# Side-chain edits in a nanobody against an 8-oxo-dGTP diphosphatase

The nanobody covers a short helix, a glycine-rich loop and an adjoining strand on its target, an 8-oxo-dGTP diphosphatase from Rhodobacterales. This surface offers hydrophobic side chains, acidic groups and exposed backbone. All structures and effects described here are computed, and no binding has been measured.

Target sequence: MNFRGAKIILFLGDDLLILRRDHTEGIPWPGYLDFPGGAREPGETGMECALRETIEEVGLDLGPEALSWELFYDGLWYFAAHLPASRVDDVVWGGEGEGWMMMSPEEFIAREDAIPHFRSVLRDYMDARDAR

Starting nanobody: EVQLQESGGGLVQAGGSLRLSCAASGSSISAYVTGWYRQAPGKQREVVAVIQVGGTIKYVDSVKGRFTISRDNAKNTVYLQMNSLKPEDTAVYYCNVGDRYSSLWNEWGKGTLVTVSS

A model of the two together, with the target as the first chain:
Amino acid sequence: MNFRGAKIILFLGDDLLILRRDHTEGIPWPGYLDFPGGAREPGETGMECALRETIEEVGLDLGPEALSWELFYDGLWYFAAHLPASRVDDVVWGGEGEGWMMMSPEEFIAREDAIPHFRSVLRDYMDARDAR
Amino acid sequence: EVQLQESGGGLVQAGGSLRLSCAASGSSISAYVTGWYRQAPGKQREVVAVIQVGGTIKYVDSVKGRFTISRDNAKNTVYLQMNSLKPEDTAVYYCNVGDRYSSLWNEWGKGTLVTVSS
């Protein structure tokens, strides 16, 4: 499937691991809150892209078995993973962008400085998960 | 709140060694994730080495066996011993101190330039 990149809704316990994008002029969504993930490399699946970016950005080697959900929308693959809260101690920030933080899903959905369509994707994920 | 000052950069021949220091003031660095990052001209900033809150140390593969990160809690200082330096290690090196749950509100040093000549 032709795709532009992949993102992961990554829970450590009940909170999300969230990135802040660079304020660099000319990039999409400068300074916005973002999910881990990024642009595809040649030959990657969406899953491979999400896993690679997660290692690069926050140092977590999840493996494909950790991914519990998928959505393809508007050229992006979205995945979800739920890890124990203790995995926060394994995070190694890769240095791209302005950093990472833990944030509740409710706060991310409410933040005006979170990428708007990611707020929508997360809301849909949480609604579907709660309905199960 | 931590304020950071790096020192120890300079020009060195390939194969040589440098020791970078990052002196912190304000709060004890033992309560934080502490690390070194580097940025070469035209490249993204990348992690070099990190000491986690629990004391676990991580290195990027390209520096393993050559670089050693350490911390002296009494001096509130983190160090990077760089041995067997290569031209590709040329970069501005930054000290970073981050909270266990977030790196957003943490301090960066101003950086110290390391130039490795062939």

Numbering is sequential along each chain, and residues belong to the nanobody unless marked as the target's. Framework residues Y37, R45 and V47 hydrogen-bond to the backbone of the target loop, while CDR3 runs along the strand. Each round is compared with the parent, the best design so far.

## Round 1: R100->E

R100->E is predicted to destabilize the complex. In the parent, this CDR3 arginine forms a salt bridge with target D89 in the helix. The variant cannot be placed reliably, but an acid facing another acid probably turns attraction into repulsion.

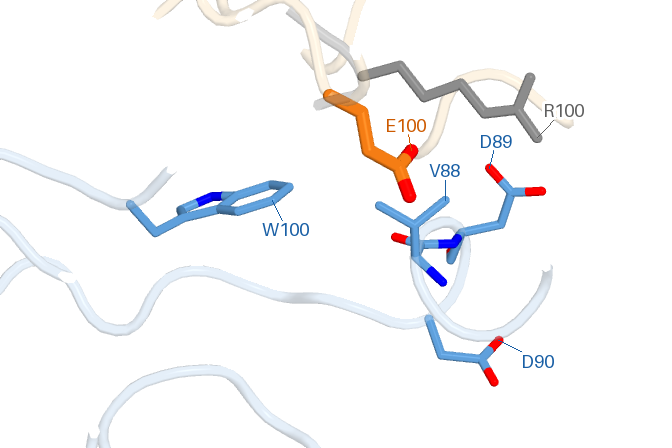
R100->E overlaid on the parent's pose near target D89, with the old side chain gray, the new one orange and target residues blue. Each close-up shows one of several predicted models, with close polar atoms joined by dashes; a bond that most other predictions lack is treated as absent in the text.

## Round 2: Y101->Q/S103->F

The prediction for Y101->Q/S103->F is a strong destabilization. In CDR3, Y101 rests against target V88 and M102, and S103 hydrogen-bonds to the backbone of target W100. No dependable pose emerges. Lost hydrophobic contact at 101 or crowding at 103 could be responsible.

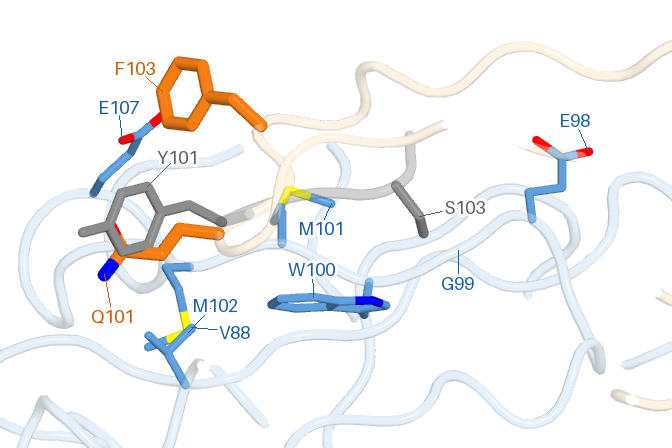
Y101->Q/S103->F overlaid on the parent's pose near target V88, W100 and M102.

## Round 3: Y101->N/S102->T

Together, Y101->N/S102->T are expected to destabilize the complex severely. The parent's S102 bonds to the backbone of target W100 and lies against target M101. Asparagine removes the ring at 101 and threonine adds a branch beside the strand, but with the pose uncertain, neither can be singled out.

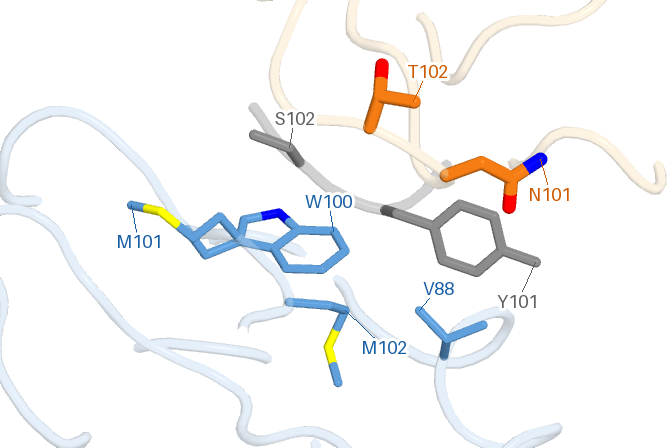
Y101->N/S102->T overlaid on the parent's pose near target V88, W100 and M101.

## Round 4: V50->I

V50->I in CDR2 is predicted to make the complex less stable. The valine only grazes target V92, yet one added carbon leaves the binding mode unresolved. So faint a contact does not explain the loss.

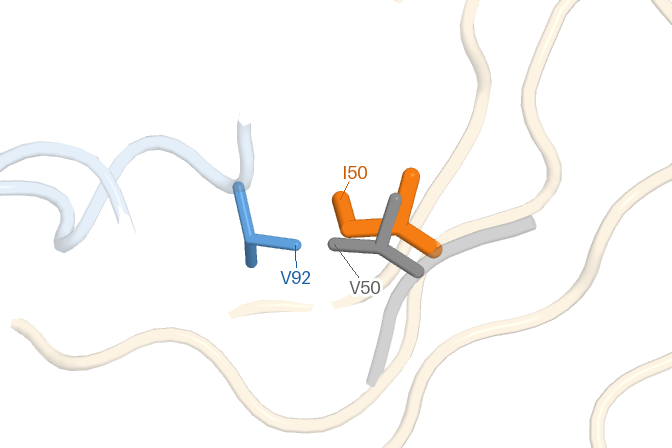
V50->I beside target V92.

## Round 5: R100->K

With R100->K, predicted stability falls sharply. Lysine keeps the charge that pairs with target D89, but yields no trustworthy pose. Charge alone thus seems insufficient, and arginine's reach and multiple hydrogen-bond donors may matter.

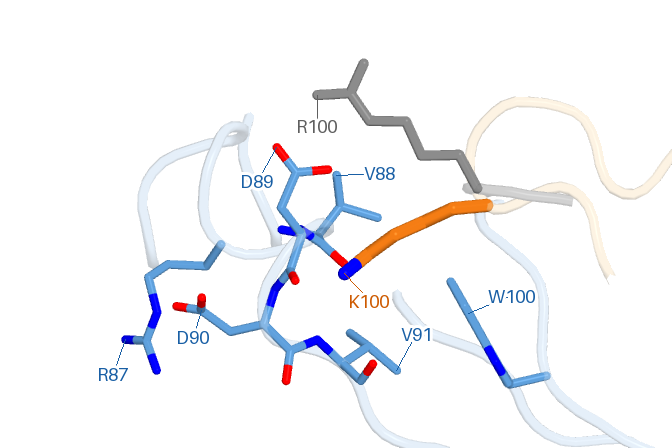
R100->K overlaid on the parent's pose near target D89 and D90.

## Round 6: S102->N

S102->N is predicted to stabilize the complex and is carried forward. Asparagine gives up serine's hydrogen bond and only brushes target W100 and M101. However, S103 gains packing and another hydrogen bond with target W100, and Y37 now meets target G94. The benefit appears indirect, perhaps through a better-seated CDR3.

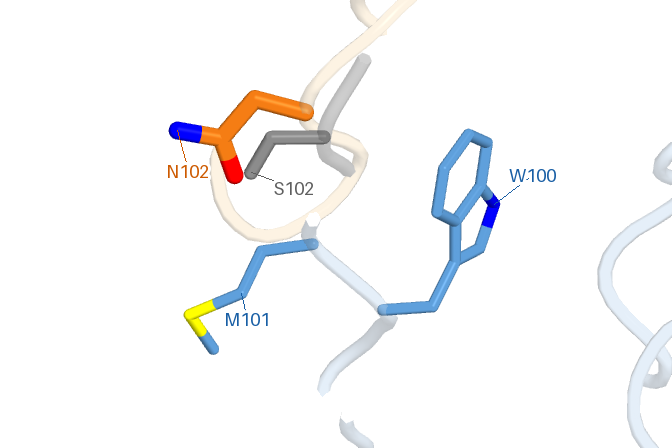
S102->N beside target W100 and M101.

## Round 7: S103->V

A large destabilization is predicted for S103->V. Serine engages target W100 through both packing and hydrogen bonds, whereas the variant has no reliable placement. Valine lacks the hydroxyl, and its branch may crowd the closely paired backbones.

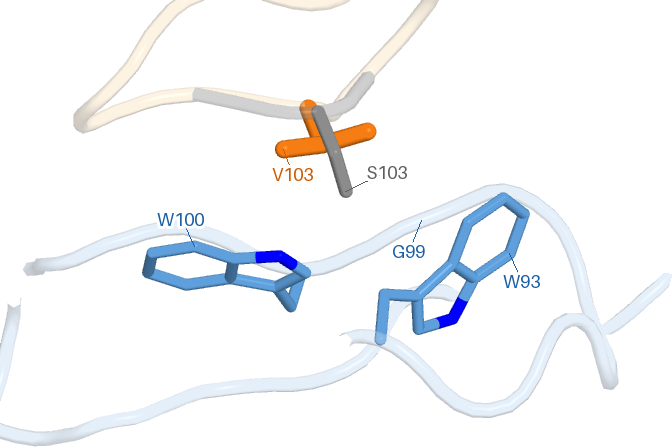
S103->V near target W93, G99 and W100.

## Round 8: K58->I

K58->I greatly destabilizes the modelled complex. This CDR2 lysine lies against target V92, a contact that isoleucine might seem to suit. The variant's pose is uncertain, so a need for lysine's length, flexibility or charge remains conjecture.

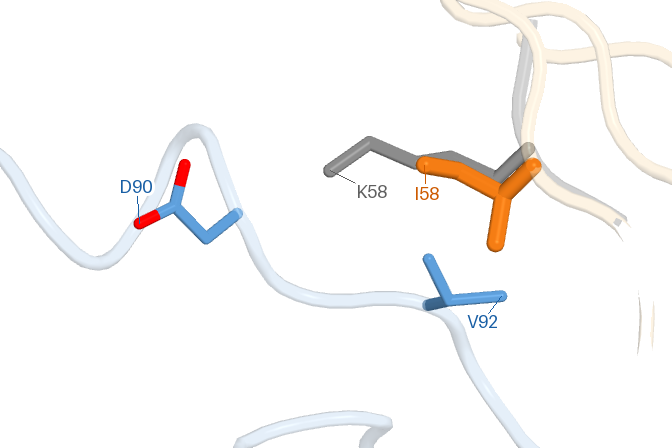
K58->I near target D90 and V92.

## Round 9: S103->D

S103->D is predicted to be strongly destabilizing. No credible arrangement replaces serine's contacts with target W100. Aspartate is larger, and probably brings a poorly solvated charge up against the strand's backbone.

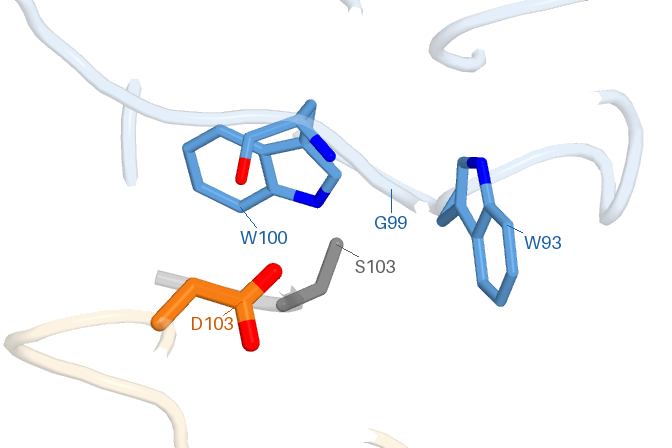
S103->D overlaid on the parent's pose near target W93, G99 and W100.

## Round 10: N102->R/N106->L

The pair N102->R/N106->L lowers the predicted stability of the complex. Arginine, like asparagine, hardly touches the strand. In CDR3, leucine keeps N106's packing on target W93 but cannot make its hydrogen bond to the backbone of target E98. S103 also loses a bond to target W100. These polar losses may outweigh Y101's renewed contact with target M102.

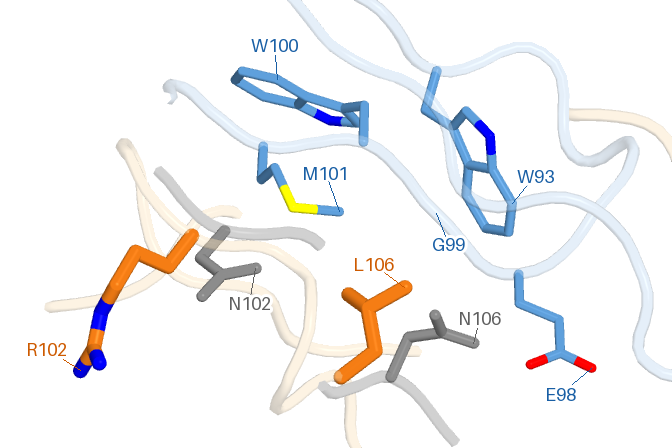
N102->R/N106->L near target W93, E98, W100 and M101.

## Round 11: G98->Q

G98->Q stabilizes the predicted complex, and the variant becomes the parent. Glycine at this CDR3 position has no lasting target contact, whereas glutamine lies against target W93. S103 also reaches that ring, and framework Q44 gains a hydrogen bond to target E96. Fuller enclosure of the tryptophan plausibly explains the gain.

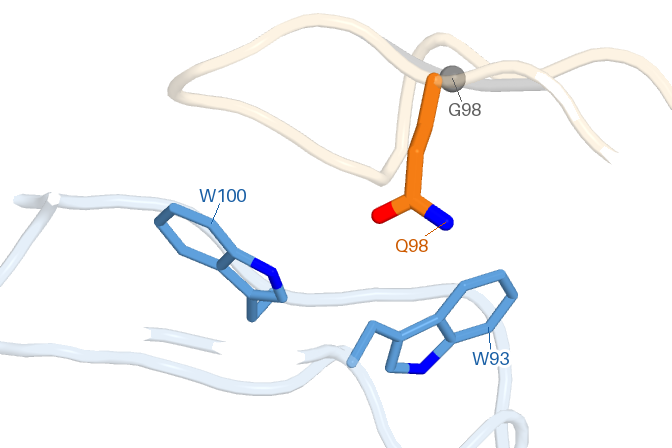
G98->Q near target W93 and W100.

## Round 12: Y101->I/S103->A

Y101->I/S103->A leaves predicted stability essentially unchanged, so the parent stays. Isoleucine preserves the packing on target V88. Alanine retains the main-chain bond to target W100 but loses the hydroxyl's bond and the contact with target W93, while L104 gains a main-chain bond to target W100. Neither the ring at 101 nor the hydroxyl at 103 seems indispensable in this combination.

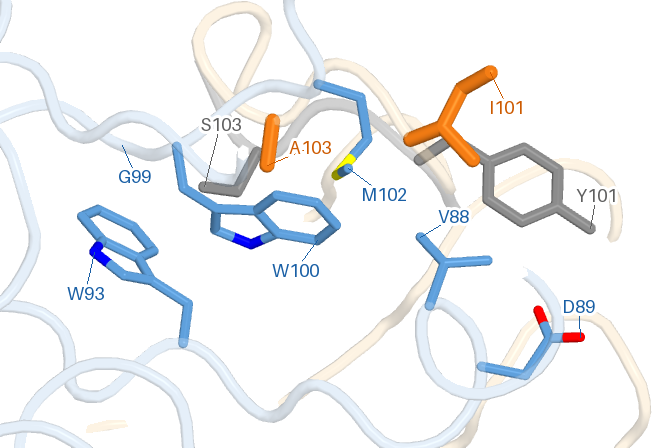
Y101->I/S103->A near target V88, W93 and W100.

## Round 13: Q98->F/Y101->F

For Q98->F/Y101->F, the complex is predicted to be far less stable. F98 contacts target W100 instead of target W93, F101 leaves target V88, and S103 loses its main-chain bond to the strand. CDR3 appears to shift out of register, though either edit could be the cause.

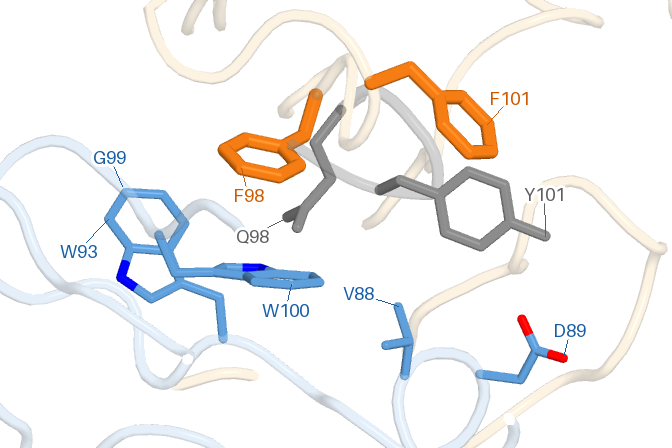
Q98->F/Y101->F near target V88, W93 and W100.

## Round 14: V50->I/N106->T

V50->I/N106->T is expected to destabilize the complex. The parent's V50 now sits against target V92, which isoleucine scarcely touches, and threonine loses N106's contact with target W93. Both edits thin the packing on the loop, and V50->I is already unfavorable alone in round 4.

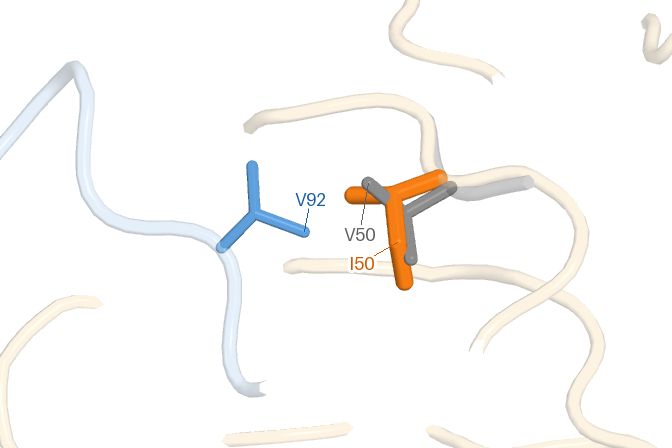
V50->I beside target V92.

## Round 15: W105->N/N106->Q

A more stable complex is predicted for W105->N/N106->Q, and both edits are kept. Neither residue at CDR3 position 105 holds a steady target contact. Q106 stays on target W93 and bonds to the backbone of target E98, which the current parent's N106 does not. R45 and Q52 gain backbone bonds to target G97 and D89, respectively, although Q44 loses its bond to target E96. Glutamine's reach may help, but the two edits cannot be separated.

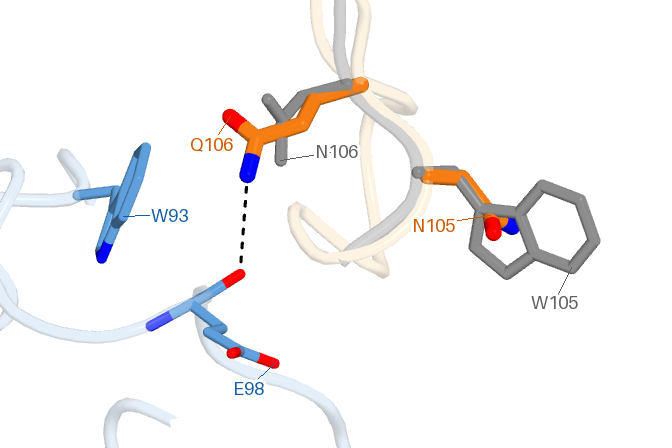
W105->N/N106->Q near target W93 and E98.

## Round 16: S103->M/Q106->W

S103->M/Q106->W is predicted to destabilize the complex substantially. Methionine keeps the main-chain bond to target W100 and adds contact with target G99, but lacks serine's hydroxyl. Tryptophan loses the bond to target E98, and both it and Q98 disengage from target W93. The added bulk probably disrupts the fit around that ring.

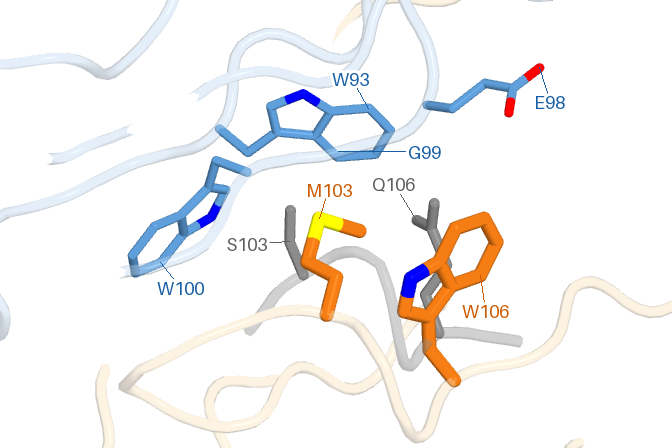
S103->M/Q106->W near target W93, E98, G99 and W100.

## The resulting design

The best design carries G98->Q/S102->N/W105->N/N106->Q. It is predicted to form a far more stable complex than the starting nanobody, with a confidently modelled interface.

Final sequence: EVQLQESGGGLVQAGGSLRLSCAASGSSISAYVTGWYRQAPGKQREVVAVIQVGGTIKYVDSVKGRFTISRDNAKNTVYLQMNSLKPEDTAVYYCNVQDRYNSLNQEWGKGTLVTVSS

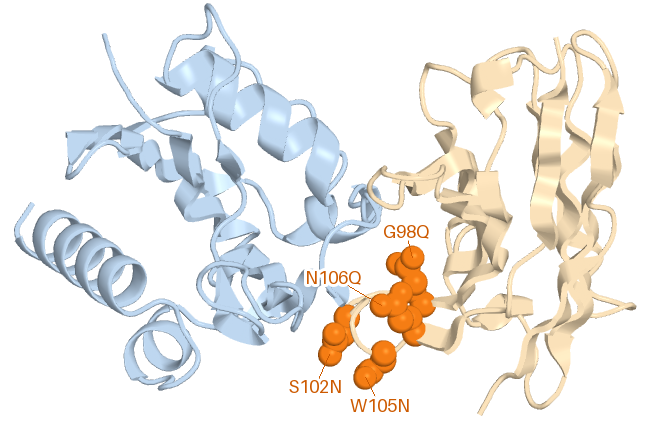
The final complex, with the target pale blue, the nanobody pale orange and side chains that differ from the start as orange spheres.

## What the target wants

The predictions favor enclosing target W93 with Y37, W108, S103 and glutamines at 98 and 106, the latter also bonding to the backbone of target E98. The loop is further held by backbone bonds from R45 and V47, and by V50 and K58 against target V92. At the helix, the preference is for arginine at 100 opposite target D89 and a hydrophobic side chain, tyrosine or possibly isoleucine, at 101 against target V88. Along the strand, it is for asparagine at 102 and a small residue at 103 paired with target W100, with L104 packed alongside.

The predictions argue against glutamate or lysine at 100, isoleucine at 50 or 58, and branched or acidic residues at 103. Bulky residues at 98, 103 and 106 and small polar ones at 101 also look unfavorable, although that evidence comes only from paired edits.